# Mutating a nanobody against a STAS/SEC14 domain protein

The target is a STAS/SEC14 domain-containing protein from Cytophagales: MTVLKRTSGINFVKIEHCKNTNTVITKWQGYCPHDNIMEGMQAGLTVLKSSKAKRWIMDTEMMEGSLSDSLSWLIKIWLPAARYAGLETMAFVTSRNIFTELSTKEYAIKSNKTGNEHFLSLEDAKRWIVKQ

The starting nanobody, numbered sequentially along its chain: QVQLQESGGGLVQAGGSLRLSCAASEHISGIKTVGWFRQAPGKEREFVAAIRSVGGSTYYADSVKGRFTISRDNAKRTQYLQMSSLKPEDTAVYYCAASDFNFFWFYEEVYNYWGQGTQVTVSS

Predicted complex (target, then binder):
Amino acid sequence: MTVLKRTSGINFVKIEHCKNTNTVITKWQGYCPHDNIMEGMQAGLTVLKSSKAKRWIMDTEMMEGSLSDSLSWLIKIWLPAARYAGLETMAFVTSRNIFTELSTKEYAIKSNKTGNEHFLSLEDAKRWIVKQ
Amino acid sequence: QVQLQESGGGLVQAGGSLRLSCAASEHISGIKTVGWFRQAPGKEREFVAAIRSVGGSTYYADSVKGRFTISRDNAKRTQYLQMSSLKPEDTAVYYCAASDFNFFWFYEEVYNYWGQGTQVTVSS
């Protein structure tokens, strides 16, 4: 397990390899500016390479804000590196902010706009990702 | 190399319907998502629709939701985009695409295989 911290000392992401599903799991919390996203995603790639995992879960349940400021970097820089390292499948656990403001139907509509599979719980994401 | 080929484009009046087809020149193993993109004159290429190989879930851009339907025919290794209630703003070159990823499917960078495009023109 790897934990990254802000300068305040508060954890912004926890990174682990779930051996049972052979999945890298990044658990984000609080507001994560672009620099935090880059740092966390690069640390996750190190774990992906060492574990030889092909699956990644972005657990954003406790994350505030969105990945909007980081999408260009994720698509153009991080994704090619992740593909080279063997990543094949990704899933998201829904941010609490979105869940508390939206019904399950509204959540499904909104998650379609990100181009990723979203789940209400980490366990649902784990169950889904091993079937891919 | 593997090539994707679109067909079925053409001129149609507003309110009309058209079905685009996309066939692969040979089997592509490991494909997890197939999709359609379009590019209107003077605009960037944009996502239209996608369908996943596992489970068959479908996804649509807001501008086409309810009017377009993406589907696959496994026996023919062909995918389709059924377009209904066409509008002049649907005028574009339509591209089919395929990806070995099942994430970020709204973004063209994820797609490994592309067709050369077919023109759809919707007259008023």
């Amino acid at each position: 397990m790897t934990v990254l911290k802000r300068t305040s000392g508060i954890n912004f992401v926890k990174i682990e390899h779930c051996k049972n599903t052979n999945t890298v799991i990044t658990k984000w919390q609080g507001y994560c500016p672009h620099d935090n996203i880059m740092e966390g995603m690069q640390a996750g790639l190190t774990v992906l390479k060492s574990s030889k995992a092909k699956r990644w879960i972005m657990d954003t349940e406790m994350m505030e804000g969105s990945l909007s400021d980081s999408l260009s970097w994720l698509i153009k820089i991080w994704l090619p590196a992740a593909r080279y390292a063997g990543l094949e499948t990704m899933a998201f656990v829904t941010s609490r902010n979105i869940f508390t403001e939206l019904s399950t139907k509204e959540y499904a509509i909104k998650s379609n706009k990100t181009g990723n599979e979203h789940f209400l719980s980490l366990e649902d994401a784990k169950r889904w990702i091993v079937k891919q | 190399q593997v090539q994707l080929q679109e067909s079925g484009g053409g001129l149609v009046q507003a309110g009309g319907s058209l079905r685009l087809s996309c066939a692969a020149s040979e089997h592509i193993s490991g494909i997890k998502t197939v999709g359609w993109f379009r590019q209107a004159p003077g605009k960037e290429r944009e996502f239209v629709a996608a369908i996943r190989s596992v489970g068959g879930s479908t996804y649509y851009a807001d501008s086409v939701k309810g009017r377009f339907t993406i589907s696959r025919d496994n026996a023919k290794r062909t995918q389709y985009l059924q377009m209904s209630s066409l509008k002049p703003e649907d005028t574009a070159v339509y591209y089919c695409a395929a990806s070995d990823f099942n994430f970020f499917w709204f973004y063209e960078e994820v797609y490994n295989y592309w067709g050369q495009g077919t023109q759809v023109t919707v007259s008023s």

All structures and changes in binding below come from computation, not measurement.

## 1. F101H

What verdict would you give F101H for binding the target?

Very unfavourable: predicted binding drops sharply. The binder's Phe101, in CDR3, rests against target Leu79 and Arg83, whereas the histidine variant cannot be placed reliably on the target. Histidine keeps a ring but is more polar, which probably suits the surroundings of a leucine poorly. Phe101 stays.

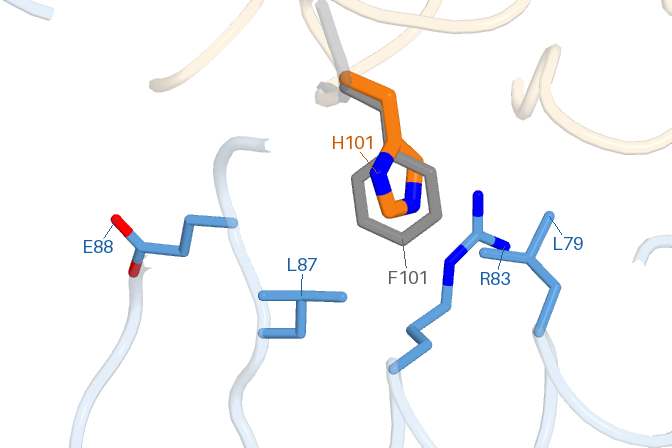
F101H overlaid on the earlier design's pose, with the old side chain gray, the new one orange, and target Leu79, Arg83, Leu87 and Glu88 blue. These views use one predicted model apiece and draw its polar contacts as dashes; only those that persist from model to model count as bonds in the text.

## 2. K32H+W105G+F106W

Does K32H+W105G+F106W outperform the working design?

No, it is predicted to underperform badly. In CDR1, Lys32 forms a salt bridge with target Glu88. In CDR3, Trp105 and Phe106 together cover the target loop from Asn112 to Glu117. The variant has no dependable binding geometry. Glycine may loosen CDR3, and a larger ring at 106 may crowd the loop, but the three effects cannot be separated. None is kept.

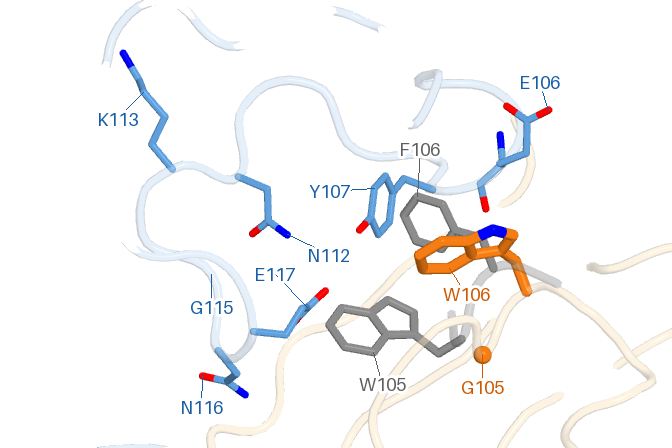
F106W and W105G, with target residues including Asn112, Lys113, Gly115 and Glu117.

## 3. F104H

Would swapping the working design for the F104H variant improve binding?

No, the prediction is a major setback. Phe104 in CDR3 lies against target Ile75 and Asn116, while its backbone hydrogen-bonds to target Gly115 and Asn116. Histidine could offer the same backbone groups, yet no convincing complex emerges. This suggests that the nonpolar side chain itself helps seat CDR3, and Phe104 remains.

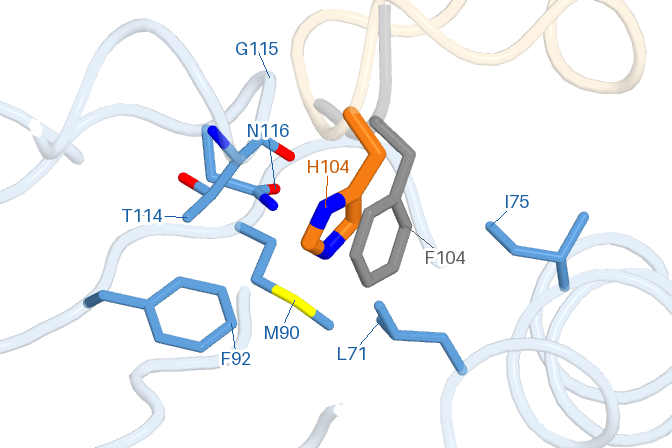
F104H overlaid on the earlier design's pose, with target residues including Ile75, Gly115 and Asn116.

## 4. V54I

If V54I were the only difference from the working design, would binding remain the same?

Yes, it is expected to stay about the same. Val54 in CDR2 only grazes target Gln132. Isoleucine adds a carbon and also brushes target Lys131, apparently burying too little extra surface to matter. The working design keeps valine.

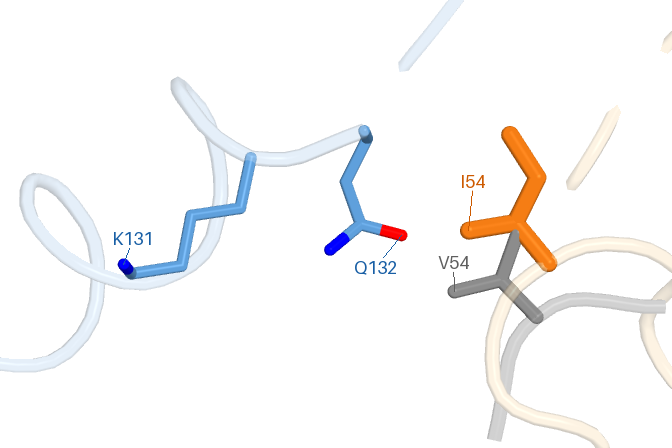
V54I beside target Lys131 and Gln132.

## 5. Y59F+N102F+F106A

Is Y59F+N102F+F106A a gain or a loss for binding?

A heavy loss, by prediction. The binder's Tyr59, in CDR2, meets target Asn112 and hydrogen-bonds to target Glu117. In CDR3, Asn102 sits against target Thr89, and Phe106 spans target Asn112 to Gly115. The variant's placement is uncertain. Added bulk at 102 or the missing ring at 106 could be responsible, though no mutation is isolated. The set is dropped.

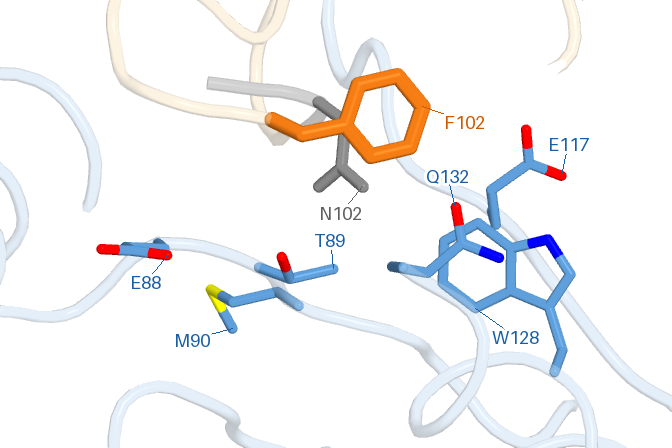
N102F, with target residues including Glu88, Thr89 and Met90.

## 6. W105Y+Y107L+N112D

How would you judge the binder mutations W105Y+Y107L+N112D?

Unfavourable: computed binding goes down. All three lie in CDR3, where Trp105 covers target Gly115 to Glu117, Tyr107 leans on target Ile75, and the binder's Asn112 just reaches target Arg83. Aspartate might attract that arginine, but the variant yields no trustworthy structure, so contacts cannot say which mutation hurts. The working design is unchanged.

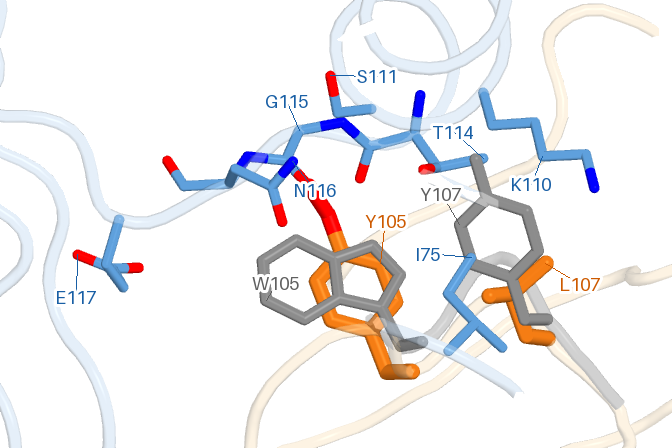
W105Y and Y107L, with target residues including Ile75, Gly115, Asn116 and Glu117.

## 7. K32S+R52Y+V110D

Does K32S+R52Y+V110D bind better than the working design?

No, it is modelled as far weaker, with no settled position on the target. It removes the charges behind two salt bridges, from CDR1 Lys32 to target Glu88 and from CDR2 Arg52 to target Glu117. Arg52 also touches target Trp128. In CDR3, the variant puts an acid in place of Val110, whose backbone bonds to target Arg83. A more negative binder plausibly suits those glutamates less well, but the blame cannot be divided. All three are discarded.

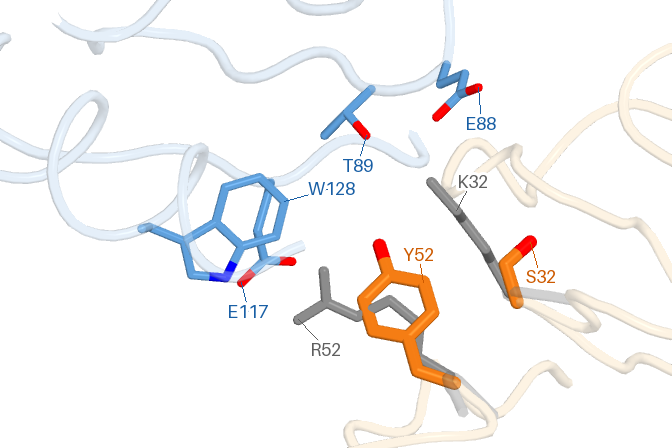
R52Y and K32S overlaid on the earlier design's pose, with target Glu88, Thr89, Glu117 and Trp128.

## 8. Y59K

Would adopting Y59K improve the working design?

No, it is a predicted setback. Tyr59 in CDR2 presses against target Asn112 and hydrogen-bonds to target Glu117, while lysine merely skims target Ser111 and Asn112. Elsewhere, the binder's Lys32 loses its salt bridge, and its Trp105 and Phe106 lose some packing. A flexible, charged chain seems a poor substitute for a flat ring here, so Tyr59 stays.

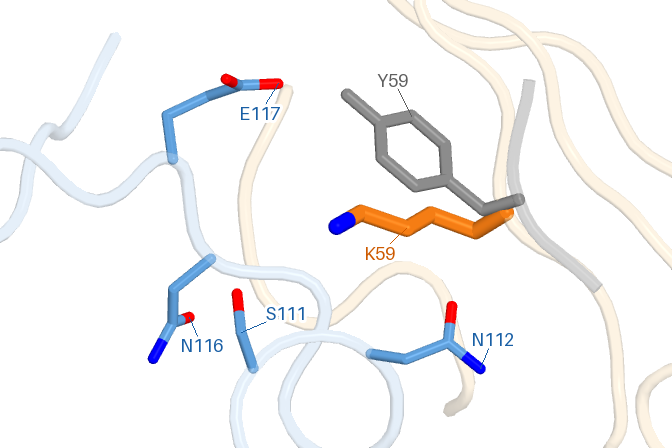
Y59K with target Ser111, Asn112, Asn116 and Glu117.

## 9. W105I

With W105I as the only difference, would binding hold steady?

No, it is predicted to increase. Trp105 in CDR3 touches target Gly115, Asn116 and Glu117 and shares a backbone hydrogen bond with Gly115. Isoleucine retains only the packing against Gly115. The binder also loses the Lys32 salt bridge and the Phe104 backbone bond to target Gly115. These losses do not explain the gain, though a compact hydrophobic side chain may be easier to accommodate. W105I enters the working design.

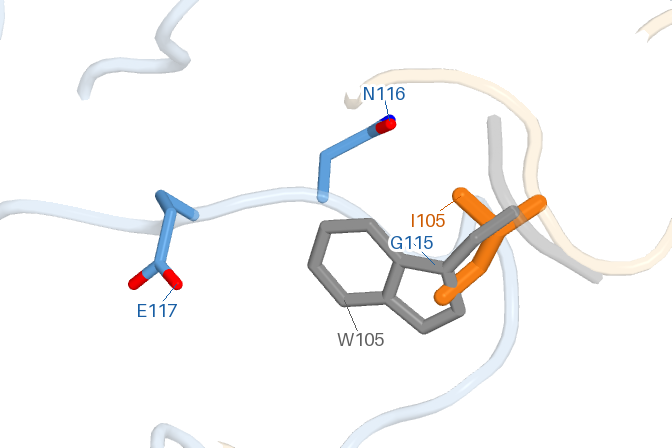
W105I against target Gly115, Asn116 and Glu117.

## 10. N112Q

In your view, is the binder mutation N112Q a gain or a loss?

Seemingly a loss in computed binding. In the working design, Asn112 of CDR3 now hydrogen-bonds to target Arg83. Glutamine carries the same amide one carbon farther out and makes only glancing contact. In this setting it appears to give up the bond without gaining useful packing, and asparagine stays.

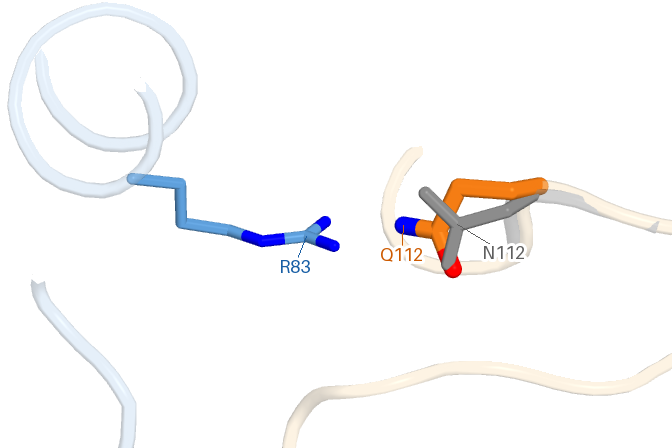
The binder's N112Q beside target Arg83.

## 11. S57D

What is your verdict on S57D?

Neutral: predicted binding is essentially flat. Ser57 in CDR2 hardly meets target Glu117, and aspartate puts a like charge close to it. Meanwhile, binder Tyr59 gains packing against target Asn112, and binder Asp62 gains a salt bridge with target Lys113. The repulsion and the new contacts may cancel. The mutation is not carried forward.

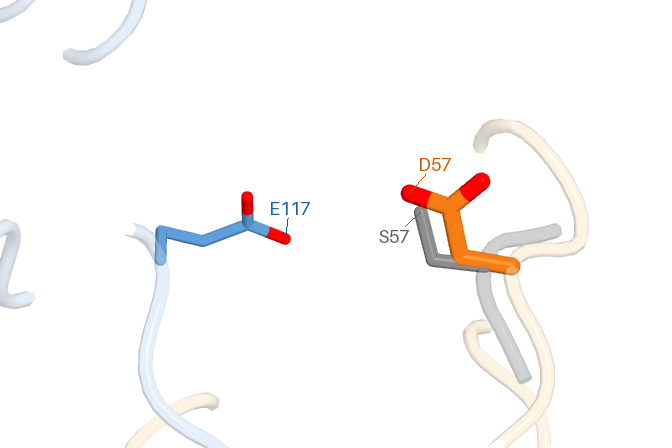
S57D beside target Glu117.

## 12. D100E+F104V+F106A

Does D100E+F104V+F106A outdo the working design?

No, its modelled binding falls far short. In CDR3, lengthening Asp100 to glutamate breaks the salt bridge with target Arg83. Val104 keeps a backbone bond to target Asn116 but loses the ring's contacts with target Ile75 and Leu79. Ala106 meets only target Thr114, where phenylalanine also covers Lys113 and Gly115. New CDR2 contacts apparently cannot offset the combined loss of charge pairing and hydrophobic bulk. The variant is set aside.

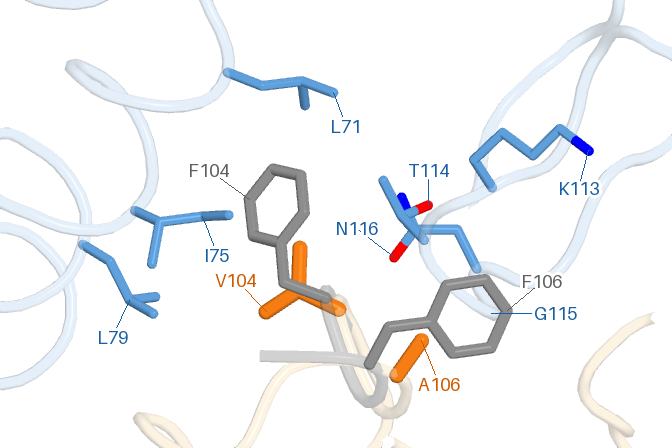
F104V and F106A, with target residues including Ile75, Leu79, Thr114 and Asn116.

## 13. N102Y+Y107L+E109I

Would switching to N102Y+Y107L+E109I be an improvement?

No, it is expected to be a severe setback. Asn102 in CDR3 fits against target Thr89 and hydrogen-bonds to the backbone of target Met90, while binder Tyr107 and Glu109 both touch target Ile75. No reliable complex is found for the variant. As in variant 5, a large ring may not fit at 102, but both cases include other mutations. Nothing is retained.

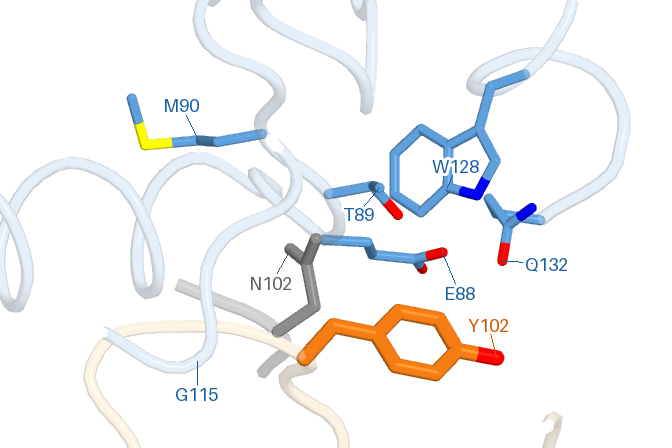
N102Y, with target residues including Glu88, Thr89 and Met90.

## 14. K32H+Y59F+F101V

If K32H+Y59F+F101V were the only differences, would binding be unchanged?

No, predicted binding rises. In CDR1, Lys32 has only a faint contact with target Glu88, whereas His32 packs and hydrogen-bonds there. In CDR2, the ring at 59 shifts from target Gly115 to target Asn112. In CDR3, Val101 keeps contact with target Arg83 and Glu88 but gives up Leu79, Leu87 and Met90.

Next door, binder Asn102 gains a backbone bond with target Glu88, and binder Phe103 picks up target Leu79 while leaving Phe92 and Asn116. A smaller residue that is still nonpolar may let CDR3 settle differently, though the credit belongs to the set. All three join W105I in the working design.

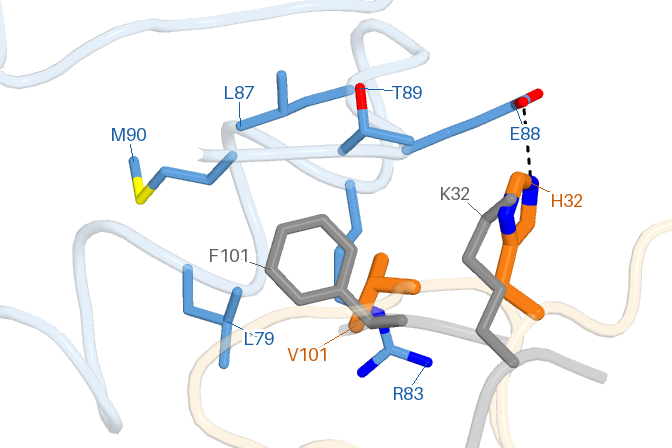
F101V and K32H, with target residues including Leu79, Arg83, Glu88 and Met90.

## 15. Y107F

Would you call the binder mutation Y107F a gain or a loss?

Seemingly neither: the prediction is a wash. Tyr107 in CDR3 lies against target Ile75 and Thr114. Phenylalanine keeps both contacts and adds target Leu71 without a clear benefit, which suggests that the hydroxyl contributes little. Tyrosine stays.

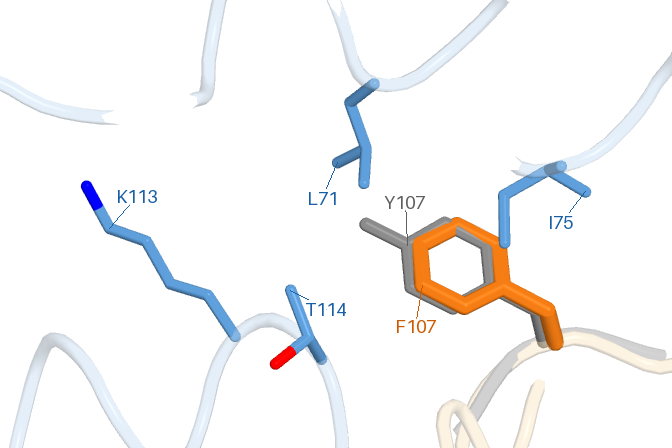
The binder's Y107F with target Leu71, Ile75, Lys113 and Thr114.

## 16. V101P+F104R+I105R

How would you rate V101P+F104R+I105R for binding?

Strongly unfavourable: computed binding plunges, and the variant has no credible placement. In CDR3, Val101 meets target Arg83 and Glu88, Phe104 reaches target Ile75, and the backbones of Phe104 and Ile105 bond along target Thr114 to Asn116. Proline may distort this stretch, while adjacent arginines bring charge where nonpolar side chains sit. Either could be costly, and none is adopted.

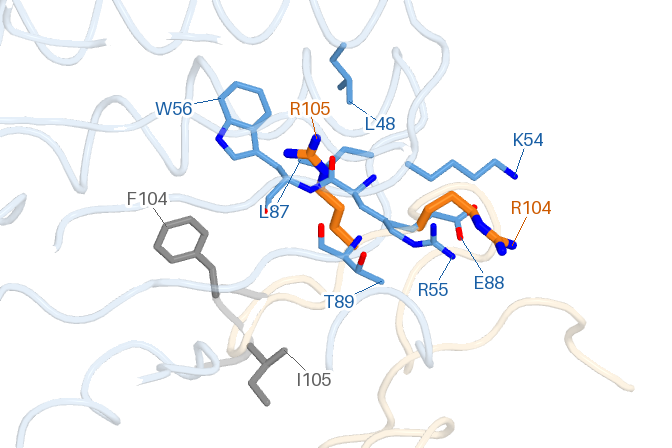
F104R and I105R overlaid on the earlier design's pose, with target residues including Leu87, Glu88 and Thr89.

## 17. F103W+I105T+F106L

Does F103W+I105T+F106L outperform the working design?

No, it is predicted to do much worse. In CDR3, Trp103 reaches target Trp78 but lacks phenylalanine's contacts with target Glu88 and Thr89. Thr105 hydrogen-bonds to target Gly115 without isoleucine's packing, and Leu106 loses target Asn112 and a backbone bond to target Thr114. Hydrogen bonds from binder His32 and Asn102 to target Glu88 also vanish. Together the mutations seem to unseat CDR3 despite some new contacts elsewhere, and they are dropped.

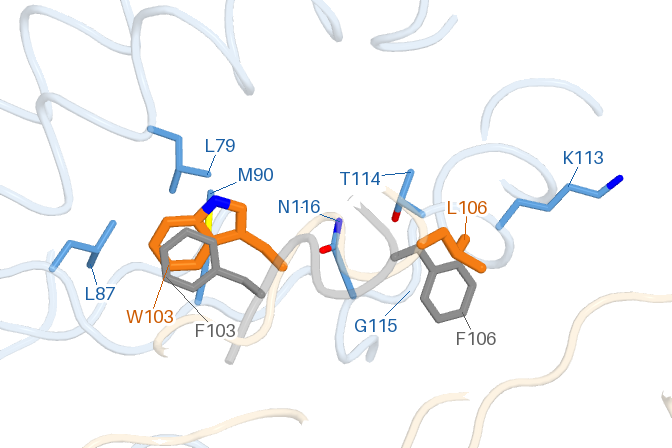
F103W and F106L, with target residues including Leu79, Leu87, Met90 and Thr114.

## 18. N112Q

Would swapping the present working design for its N112Q variant improve binding?

Yes, an improvement is predicted. Asn112 in CDR3 again gives up its hydrogen bond to target Arg83, and binder Glu109 loses a backbone bond to the same residue. This time, however, glutamine lies against the arginine that it only grazes in variant 10. The two backgrounds differ by K32H+Y59F+F101V, which may position the longer side chain more usefully. N112Q is kept.

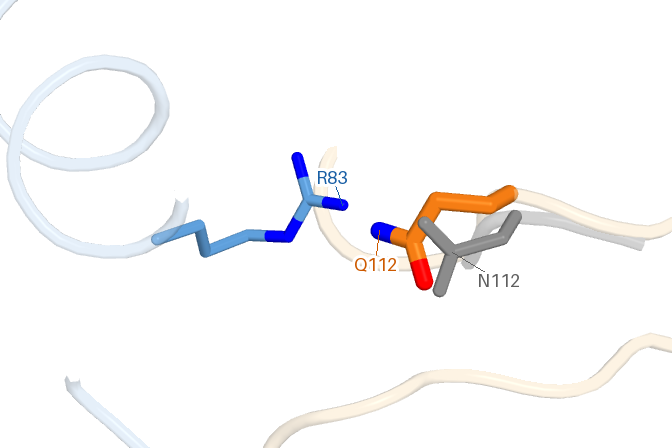
The binder's N112Q with target Arg83.

## What the target wants from a binder

The best design carries K32H+Y59F+F101V+W105I+N112Q and is predicted, with a confidently modelled interface, to bind far better than the start: QVQLQESGGGLVQAGGSLRLSCAASEHISGIHTVGWFRQAPGKEREFVAAIRSVGGSTFYADSVKGRFTISRDNAKRTQYLQMSSLKPEDTAVYYCAASDVNFFIFYEEVYQYWGQGTQVTVSS

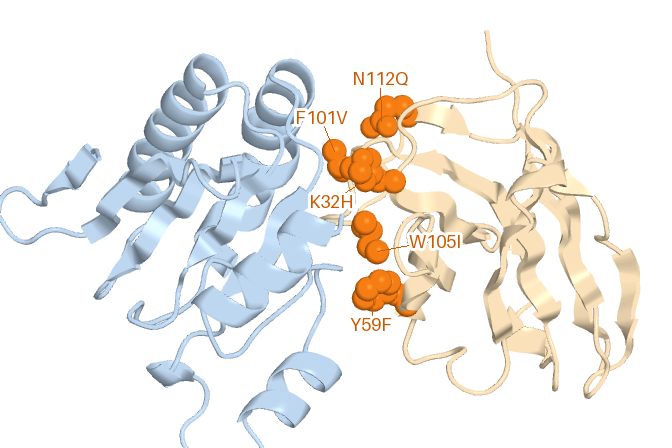
The whole final complex, with the target pale blue, the binder pale orange and the side chains that differ from the start as orange spheres.

The predictions favour an interface carried by CDR3. Binder Phe103 sits among target Trp78, Leu79, Leu87 and Met90, while binder Phe104, Ile105 and Phe106 pair nonpolar packing with backbone hydrogen bonds along the target loop around Gly115. Phenylalanine is best supported at 104, since 103 and 106 change only alongside other positions. Compact hydrophobic residues suit 101 and 105, and a small amide appears to suit 102.

Around this core, the favoured design places Asp100 and Gln112 against target Arg83, His32 against target Glu88, and Arg52 against target Glu117, and it keeps an aromatic ring at 59. The mutations tried singly at binder positions 54, 57 and 107 make little difference.

The predictions argue against histidine at 101 or 104 and lysine at 59. Less directly, they disfavour large rings at 102, charge in the hydrophobic core, shrinking Phe104 or Phe106, and breaking the Arg52 or Asp100 salt bridges. They also favour retesting a mutation once the surrounding interface changes, because the same substitution can lose in one background and gain in another.